Side-chain changes in a nanobody against synaptotagmin-1

A tyrosine in a loop of a human synaptotagmin-1 C2 domain was the landmark of this site, surrounded by side chains from the starting nanobody. All structures and binding outcomes here came from computation, with nothing measured.

Target sequence: KLGDICFSLRYVPTAGKLTVVILEAKNLKKMDVGGLSDPYVKIHLMQNGKRLKKKKTTIKKNTLNPYYNESFSFEVPFEQIQKVQVVVTVLDYDKIGKNDAIGKVFVGYNSTGAELRHWSDMLANPRRPIAQWH

Starting nanobody: QVQLVESGGGMVQPGGSLRLSCAASGFPFDFGLMSWVRRAPGKGPEWVSTINFLSSRKDYADSVKGRFTISRDNAKNTLYLQMNSLKPEDTALYYCAKFEYIEGEKHDYWGQGTQVTVSS

The two are predicted to dock like this:
Amino acid sequence: KLGDICFSLRYVPTAGKLTVVILEAKNLKKMDVGGLSDPYVKIHLMQNGKRLKKKKTTIKKNTLNPYYNESFSFEVPFEQIQKVQVVVTVLDYDKIGKNDAIGKVFVGYNSTGAELRHWSDMLANPRRPIAQWH
Amino acid sequence: QVQLVESGGGMVQPGGSLRLSCAASGFPFDFGLMSWVRRAPGKGPEWVSTINFLSSRKDYADSVKGRFTISRDNAKNTLYLQMNSLKPEDTALYYCAKFEYIEGEKHDYWGQGTQVTVSS
Repeated sequence: KLGDICFSLRYVPTAGKLTVVILEAKNLKKMDVGGLSDPYVKIHLMQNGKRLKKKKTTIKKNTLNPYYNESFSFEVPFEQIQKVQVVVTVLDYDKIGKNDAIGKVFVGYNSTGAELRHWSDMLANPRRPIAQWH
Repeated sequence: QVQLVESGGGMVQPGGSLRLSCAASGFPFDFGLMSWVRRAPGKGPEWVSTINFLSSRKDYADSVKGRFTISRDNAKNTLYLQMNSLKPEDTALYYCAKFEYIEGEKHDYWGQGTQVTVSS
């Protein structure tokens, strides 16, 4: 619909470390008339509807097919890993507001389909990064 | 620790071919972007090519497009560069490279490079 994003998930249960690597995006839809797309990615760790942590990638200028390869880690104790969500939002930087979101996907608690499969694959393969397109 | 070891360089006449290899270890090779970068004598680094983890996307510098092919074998943790129709301006030290950001900080990893010399 608005493009594709690829990221990997890794969980190390003994350290309580969840790592998200934003790898690349492709075929992003241009959001602004006359402007250039400058995509970046926000990563939110959520629990119970509340944002616990926020991270973001660098901004890639003038592209609908950005490469990132940018890693972000979160402390999530093993007893909490089934209760959190990771929300990945692709945005077009034009110095103004949240209305410039290109697309959004979440994995983790209450996810379904391919998003749940990605999360489940991560949990079934501790300490190993699992990459998937969304 | 990340370790990248290039091989396959050598001397070749114009129009010839070479295949470079890069053995990778110390990181999950299956899930990252990999690149080739070259450094000609007296020049700075020049990006040559990048491949994604599935080999479904490959990008090339204009100067090598149509002549070079990047590939990877994730079962062997090896990156390749097939170089055809070589020209004297392709003479350079060729590096296997991994560029990434960790918590917003850039981390560049390079091998020692393998020399390619194209001359009559």

Residues are numbered sequentially along each chain, without an antibody numbering scheme. The tyrosine, target Y67, met the binder's CDR1 and CDR2 loops, and CDR2 also reached target E24. CDR1 rested on target P129 and A131, while CDR3 ran along the target strand from N69 to S73. Each mutant was compared with the parent sequence, meaning the best design up to that point.

1. The predicted effect of P28I, F31I and Y101E together was to leave binding about as it was. Both isoleucines kept contact with target P129, and I31 traded target A131 for L23. Binder E101 retained the backbone hydrogen bonds to target N69 and S71, but lost T58 and brought a negative charge close to E70. Gains and losses may have cancelled, and the parent sequence was kept.

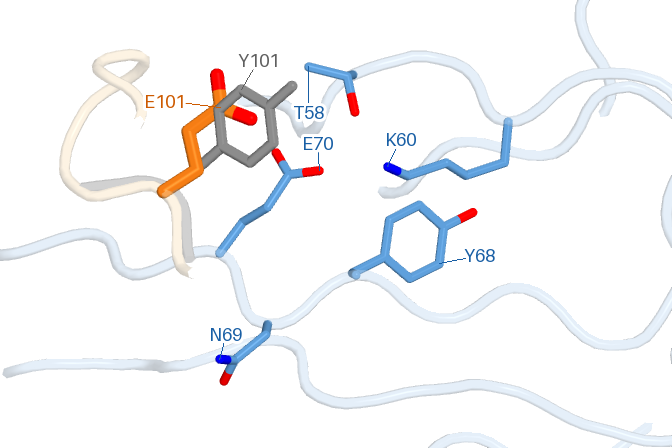
Y101E is shown near target T58, N69 and E70, with the old side chain gray, the new one orange and target residues blue. Dashes in these pictures mark polar contacts in a single prediction; the discussion ignores those that don't recur across predictions.

2. Judged against the parent sequence, the Y101R mutant had a firmer modelled hold on the target. Like the tyrosine, arginine lay against target T58 and E70 and paired its backbone with N69 and S71. Its positive guanidinium group may have suited the acidic E70, although no salt bridge appeared. Y101R was carried forward.

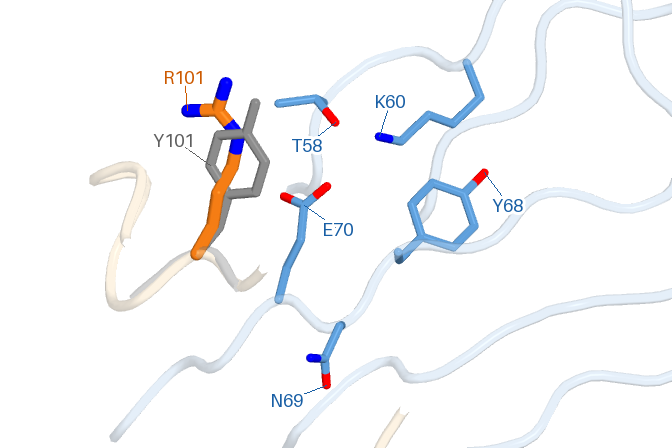
Y101R is shown beside target T58, K60, N69 and E70.

3. F99A seemed to diminish predicted affinity. The backbone hydrogen bond to target N69 survived, but binder F31 lost target A131, binder T50 lost target Y67, and binder R57 lost its salt bridge to target E24. A new contact between binder L54 and target W133 did not compensate. The phenyl ring may have supported the binding loops from within the nanobody.

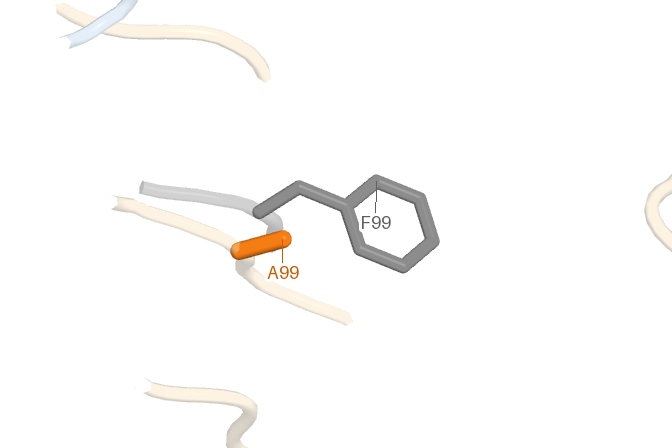
F99A is shown with no target residue near enough to draw.

4. Relative to the parent sequence, I102Y made the computed interaction weaker. Isoleucine had only grazed target S71, whereas tyrosine rested against S71 and S73 and formed hydrogen bonds to target K17 and S73. These added contacts did not explain the decline, and the isoleucine stayed.

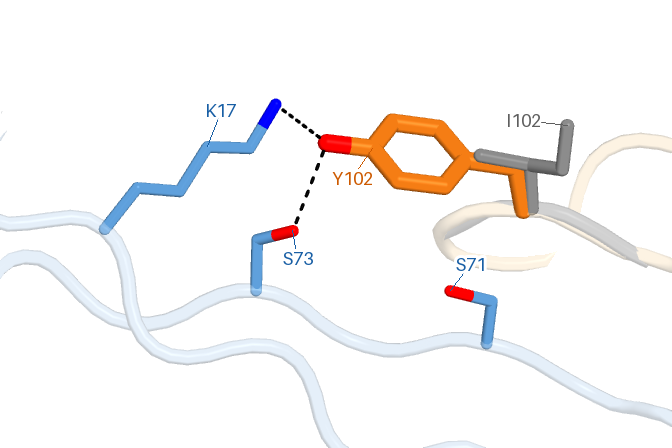
I102Y is shown with target K17, S71 and S73.

5. As a result of T50F, R57Y and R101N, much predicted affinity was lost. In the parent sequence, T50 and R57 had both touched target Y67, R57 had paired with target E24, and R101 had lain against target T58 and E70. The mutant could not be placed reliably. Two new rings may have crowded Y67, but no single mutation could be blamed.

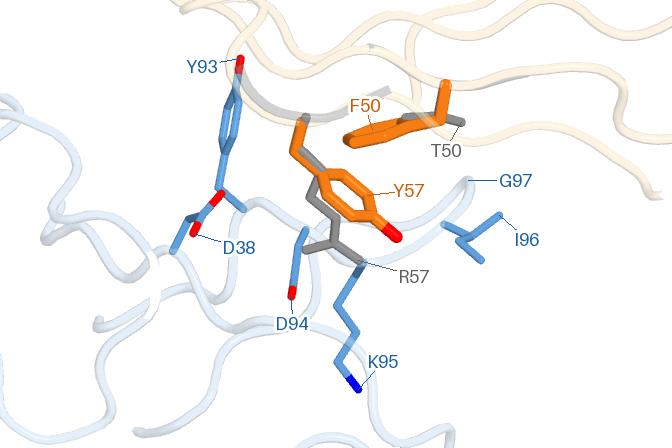
R57Y and T50F are shown near target D38, Y93 and K95, with the parent superimposed on the mutant's pose.

6. What R101H did to modelled binding was weaken it. Histidine preserved the backbone bonds to target N69 and S71 and the contact with E70, but no longer reached T58. A shorter, mostly neutral side chain probably fitted this patch less well than arginine.

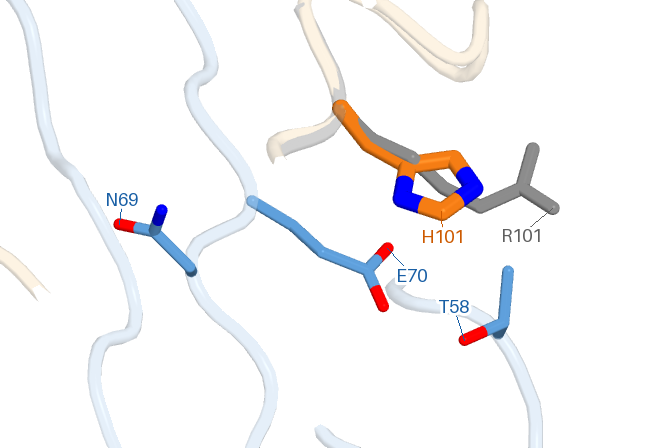
R101H is shown next to target T58, N69 and E70.

7. The F31R mutant's predicted hold was neither firmer nor looser than that of the parent sequence. Phenylalanine had covered target P129 and A131. Arginine kept P129 and hydrogen-bonded to its backbone, but gave up A131 and approached the like-charged target R128. The new bond may have offset those costs, and the mutation was not retained.

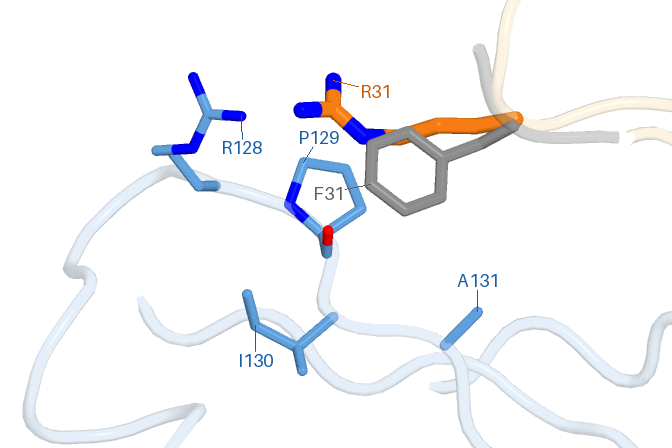
F31R is shown alongside target R128, P129 and A131.

8. R101K appeared to lower computed affinity. Lysine kept the positive charge, the contacts with target T58 and E70, and the backbone pairing. Elsewhere, binder F31 lost target A131, while binder F53 and I102 gained contacts. These shifts offered no clear explanation, but the result suggested that charge alone was not arginine's advantage.

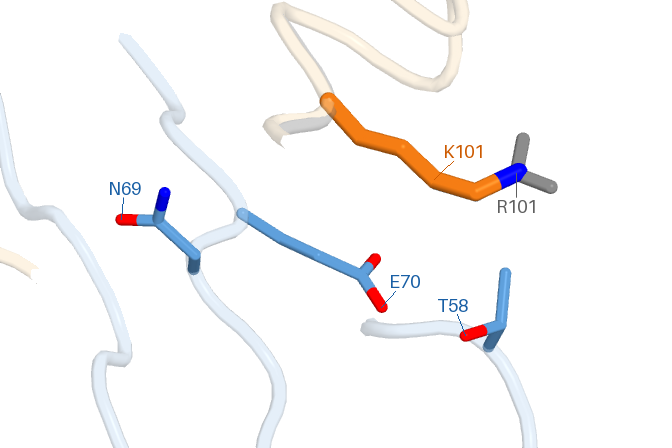
R101K is shown with target T58, N69 and E70.

9. Compared with the parent sequence, F53E, E100Q and R101S made the predicted interaction slightly weaker. Binder E53 still touched target L23 and A131, but lost C6 and sat near the like-charged E24. Binder position 100 only brushed target N69 before and after. Serine at 101 kept the backbone bonds while losing target T58 and E70. The small cost could not be divided among the mutations.

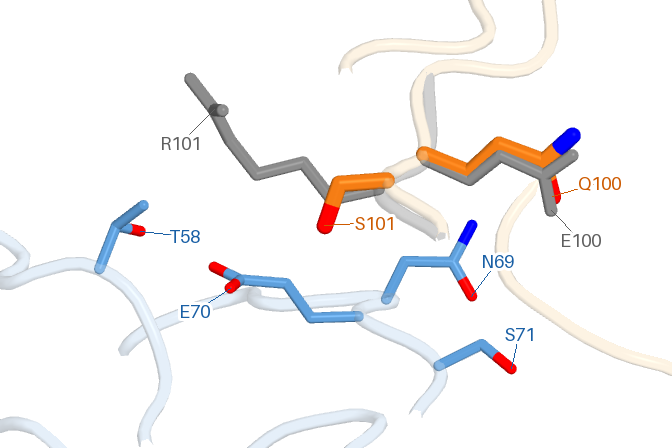
R101S and E100Q are shown near target T58, N69, E70 and S71.

10. With N52K, a great deal of modelled affinity was lost. Binder N52 had hydrogen-bonded to target E24, and the mutant had no dependable pose. Although lysine could in principle pair with a glutamate, its longer chain may not have fitted the space that asparagine occupied.

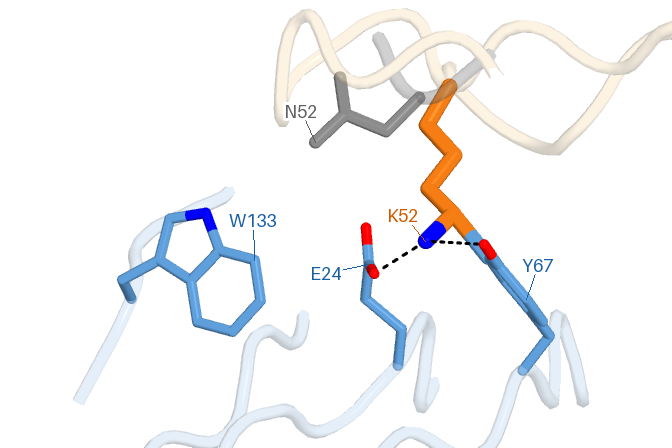
N52K is shown with target E24, Y67 and W133.

11. The computed effect of T50V, R57M and E103F was to weaken binding greatly. Binder T50 had touched target Y67, and binder R57 had bonded to target E24 and Y67. Binder E103 had formed a salt bridge with target K55 and a hydrogen bond to the backbone of S73. No trustworthy complex emerged, plausibly because nonpolar side chains could not replace those polar links.

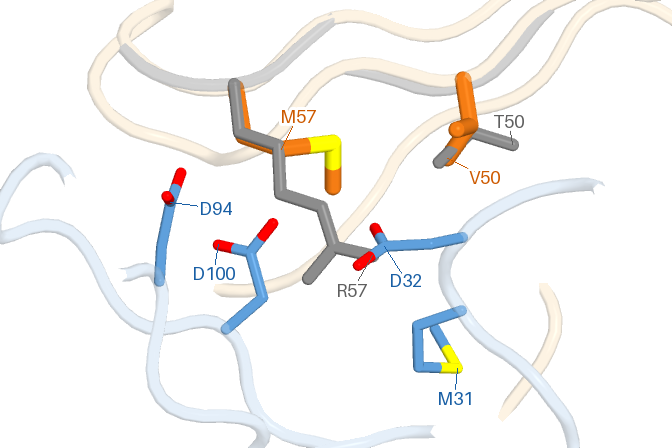
R57M and T50V are shown near target M31, D32 and D94, with the parent overlaid on the mutant's pose.

12. Set against the parent sequence, the mutant carrying G32Y, L33V and E103S had a far looser predicted hold. Binder G32 had sat just within reach of target L23 and N69, with binder L33 against target Y67. The new contacts were uncertain. Tyrosine may have lacked room where glycine had been, and serine could not supply the salt bridge to target K55, but neither cause was isolated.

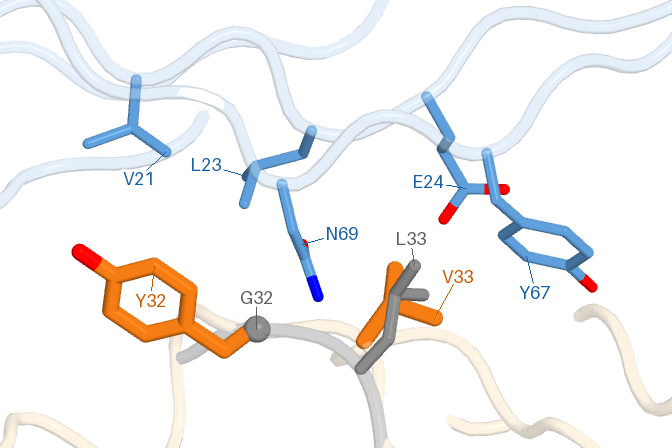
L33V and G32Y are shown beside target L23, Y67 and N69.

13. R57Y alone seemed to diminish predicted affinity sharply. Arginine had formed a salt bridge with target E24, hydrogen-bonded to Y67 and the backbones of A25 and N65, and leaned on N65 and Y67. With tyrosine, no convincing binding arrangement was found. A rigid, neutral ring probably could not reproduce this network, and the mutation could by itself have accounted for the decline of mutant 5.

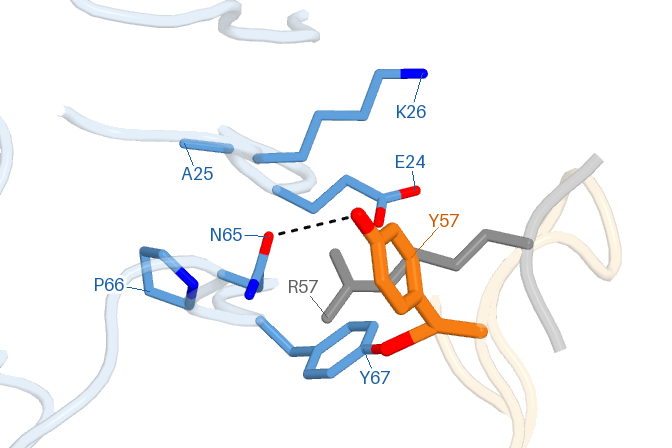
R57Y is shown among target E24, A25, N65 and Y67.

14. Relative to the parent sequence, P28F, F31I and L33I made the modelled interaction far stronger. Proline had made no consistent contact in that parent, whereas F28 reached target R10 and P129. Binder I31 stayed on P129, and binder I33 touched target L23 as well as Y67. Better hydrophobic coverage by CDR1 was a likely reason, though the credit belonged to the set. All three mutations were carried forward.

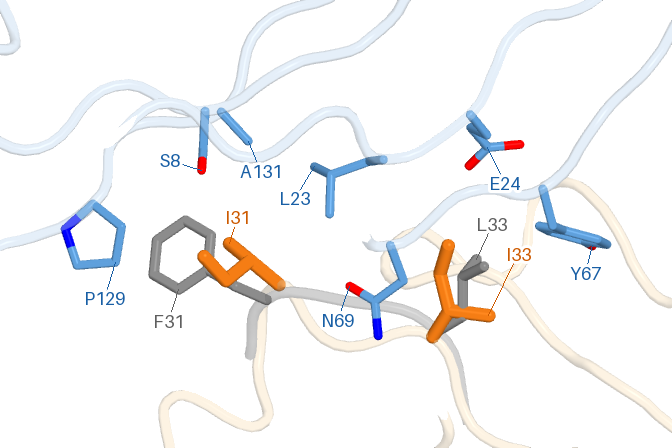
F31I and L33I are shown with target L23, Y67, P129 and A131.

15. Following F28M, N52K and E103H, predicted affinity fell steeply. The replaced residues had engaged target R10 and P129, E24, and K55, respectively, and the mutant's position on the target was unreliable. N52K had been very costly alone, so this result said little about the other two mutations.

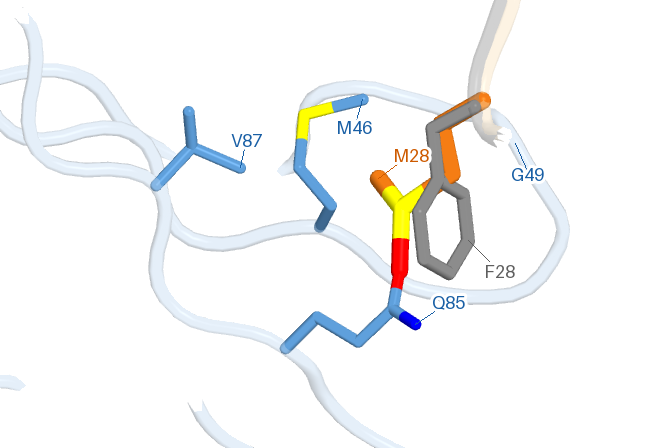
F28M is shown near target M46, Q85 and V87, with the parent superimposed on the mutant's pose.

16. What L54D did to computed binding was strengthen it. Leucine had scarcely met target W133, whereas aspartate formed a hydrogen bond to it, and neighbouring binder F53 settled against the same tryptophan. A short acceptor probably suited the indole NH better than a hydrocarbon did. L54D joined the parent sequence.

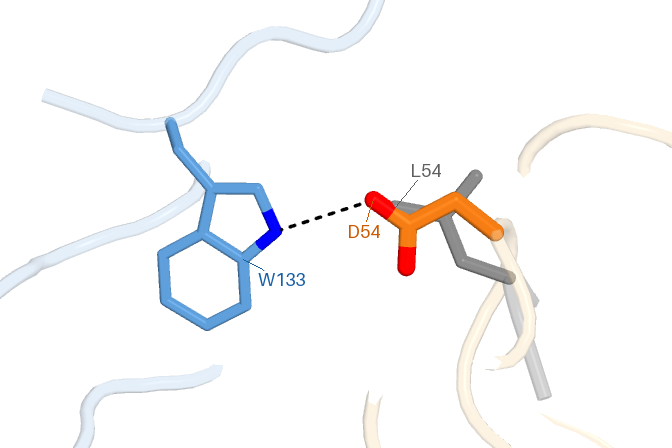
L54D is shown beside target W133.

17. Judged against the parent sequence, the mutant with F28D, D30E and R101Y had a looser predicted hold. Binder D28 kept target P129 and gained a salt bridge to R10, but binder E30 lost the one that D30 had made with target R128. Binder Y101 matched arginine's contacts, and the bond from binder D54 to target W133 disappeared. Undoing Y101R probably contributed, though the effects were not separated here.

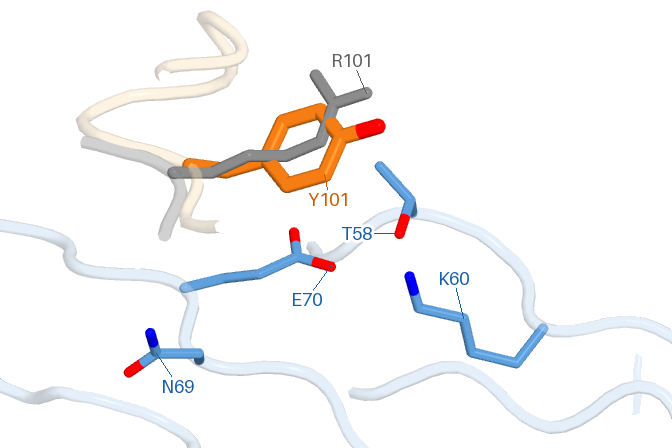
R101Y is shown with target T58, K60, N69 and E70.

The best design overall was mutant 16, which carried P28F, F31I, L33I, L54D and Y101R. It was predicted to bind far better than the starting nanobody, and its interface was modelled with confidence.

Final sequence: QVQLVESGGGMVQPGGSLRLSCAASGFFFDIGIMSWVRRAPGKGPEWVSTINFDSSRKDYADSVKGRFTISRDNAKNTLYLQMNSLKPEDTALYYCAKFERIEGEKHDYWGQGTQVTVSS

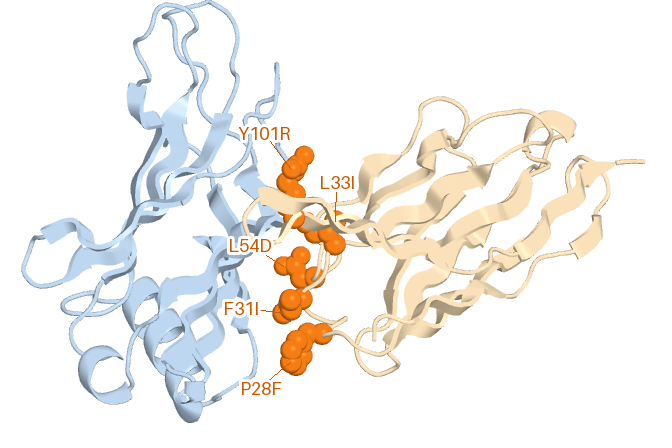
The final complex is shown with the target pale blue, the binder pale orange and the side chains that differ from the start as orange spheres.

At the centre of the site, the predictions favored binder R57 and the compact, polar N52 facing target E24, with binder I33, T50, R57 and D59 surrounding target Y67. In CDR1 they preferred the hydrophobic set F28, I31 and I33 over target P129, A131 and L23, while binder D30 paired with target R128. Target W133 was best served by the aromatic binder F53 beside a hydrogen-bond acceptor, D54.

Along the target strand, the favored CDR3 paired its backbone with target N69 and S71. It kept the ring of F99, placed arginine at 101 in preference to tyrosine, histidine or lysine, and offered E103 to target K55, although E103 was never changed alone. The predictions argued most strongly against lysine at binder position 52 and tyrosine at 57. They also disfavored alanine at 99 and, despite its extra hydrogen bonds, tyrosine at 102.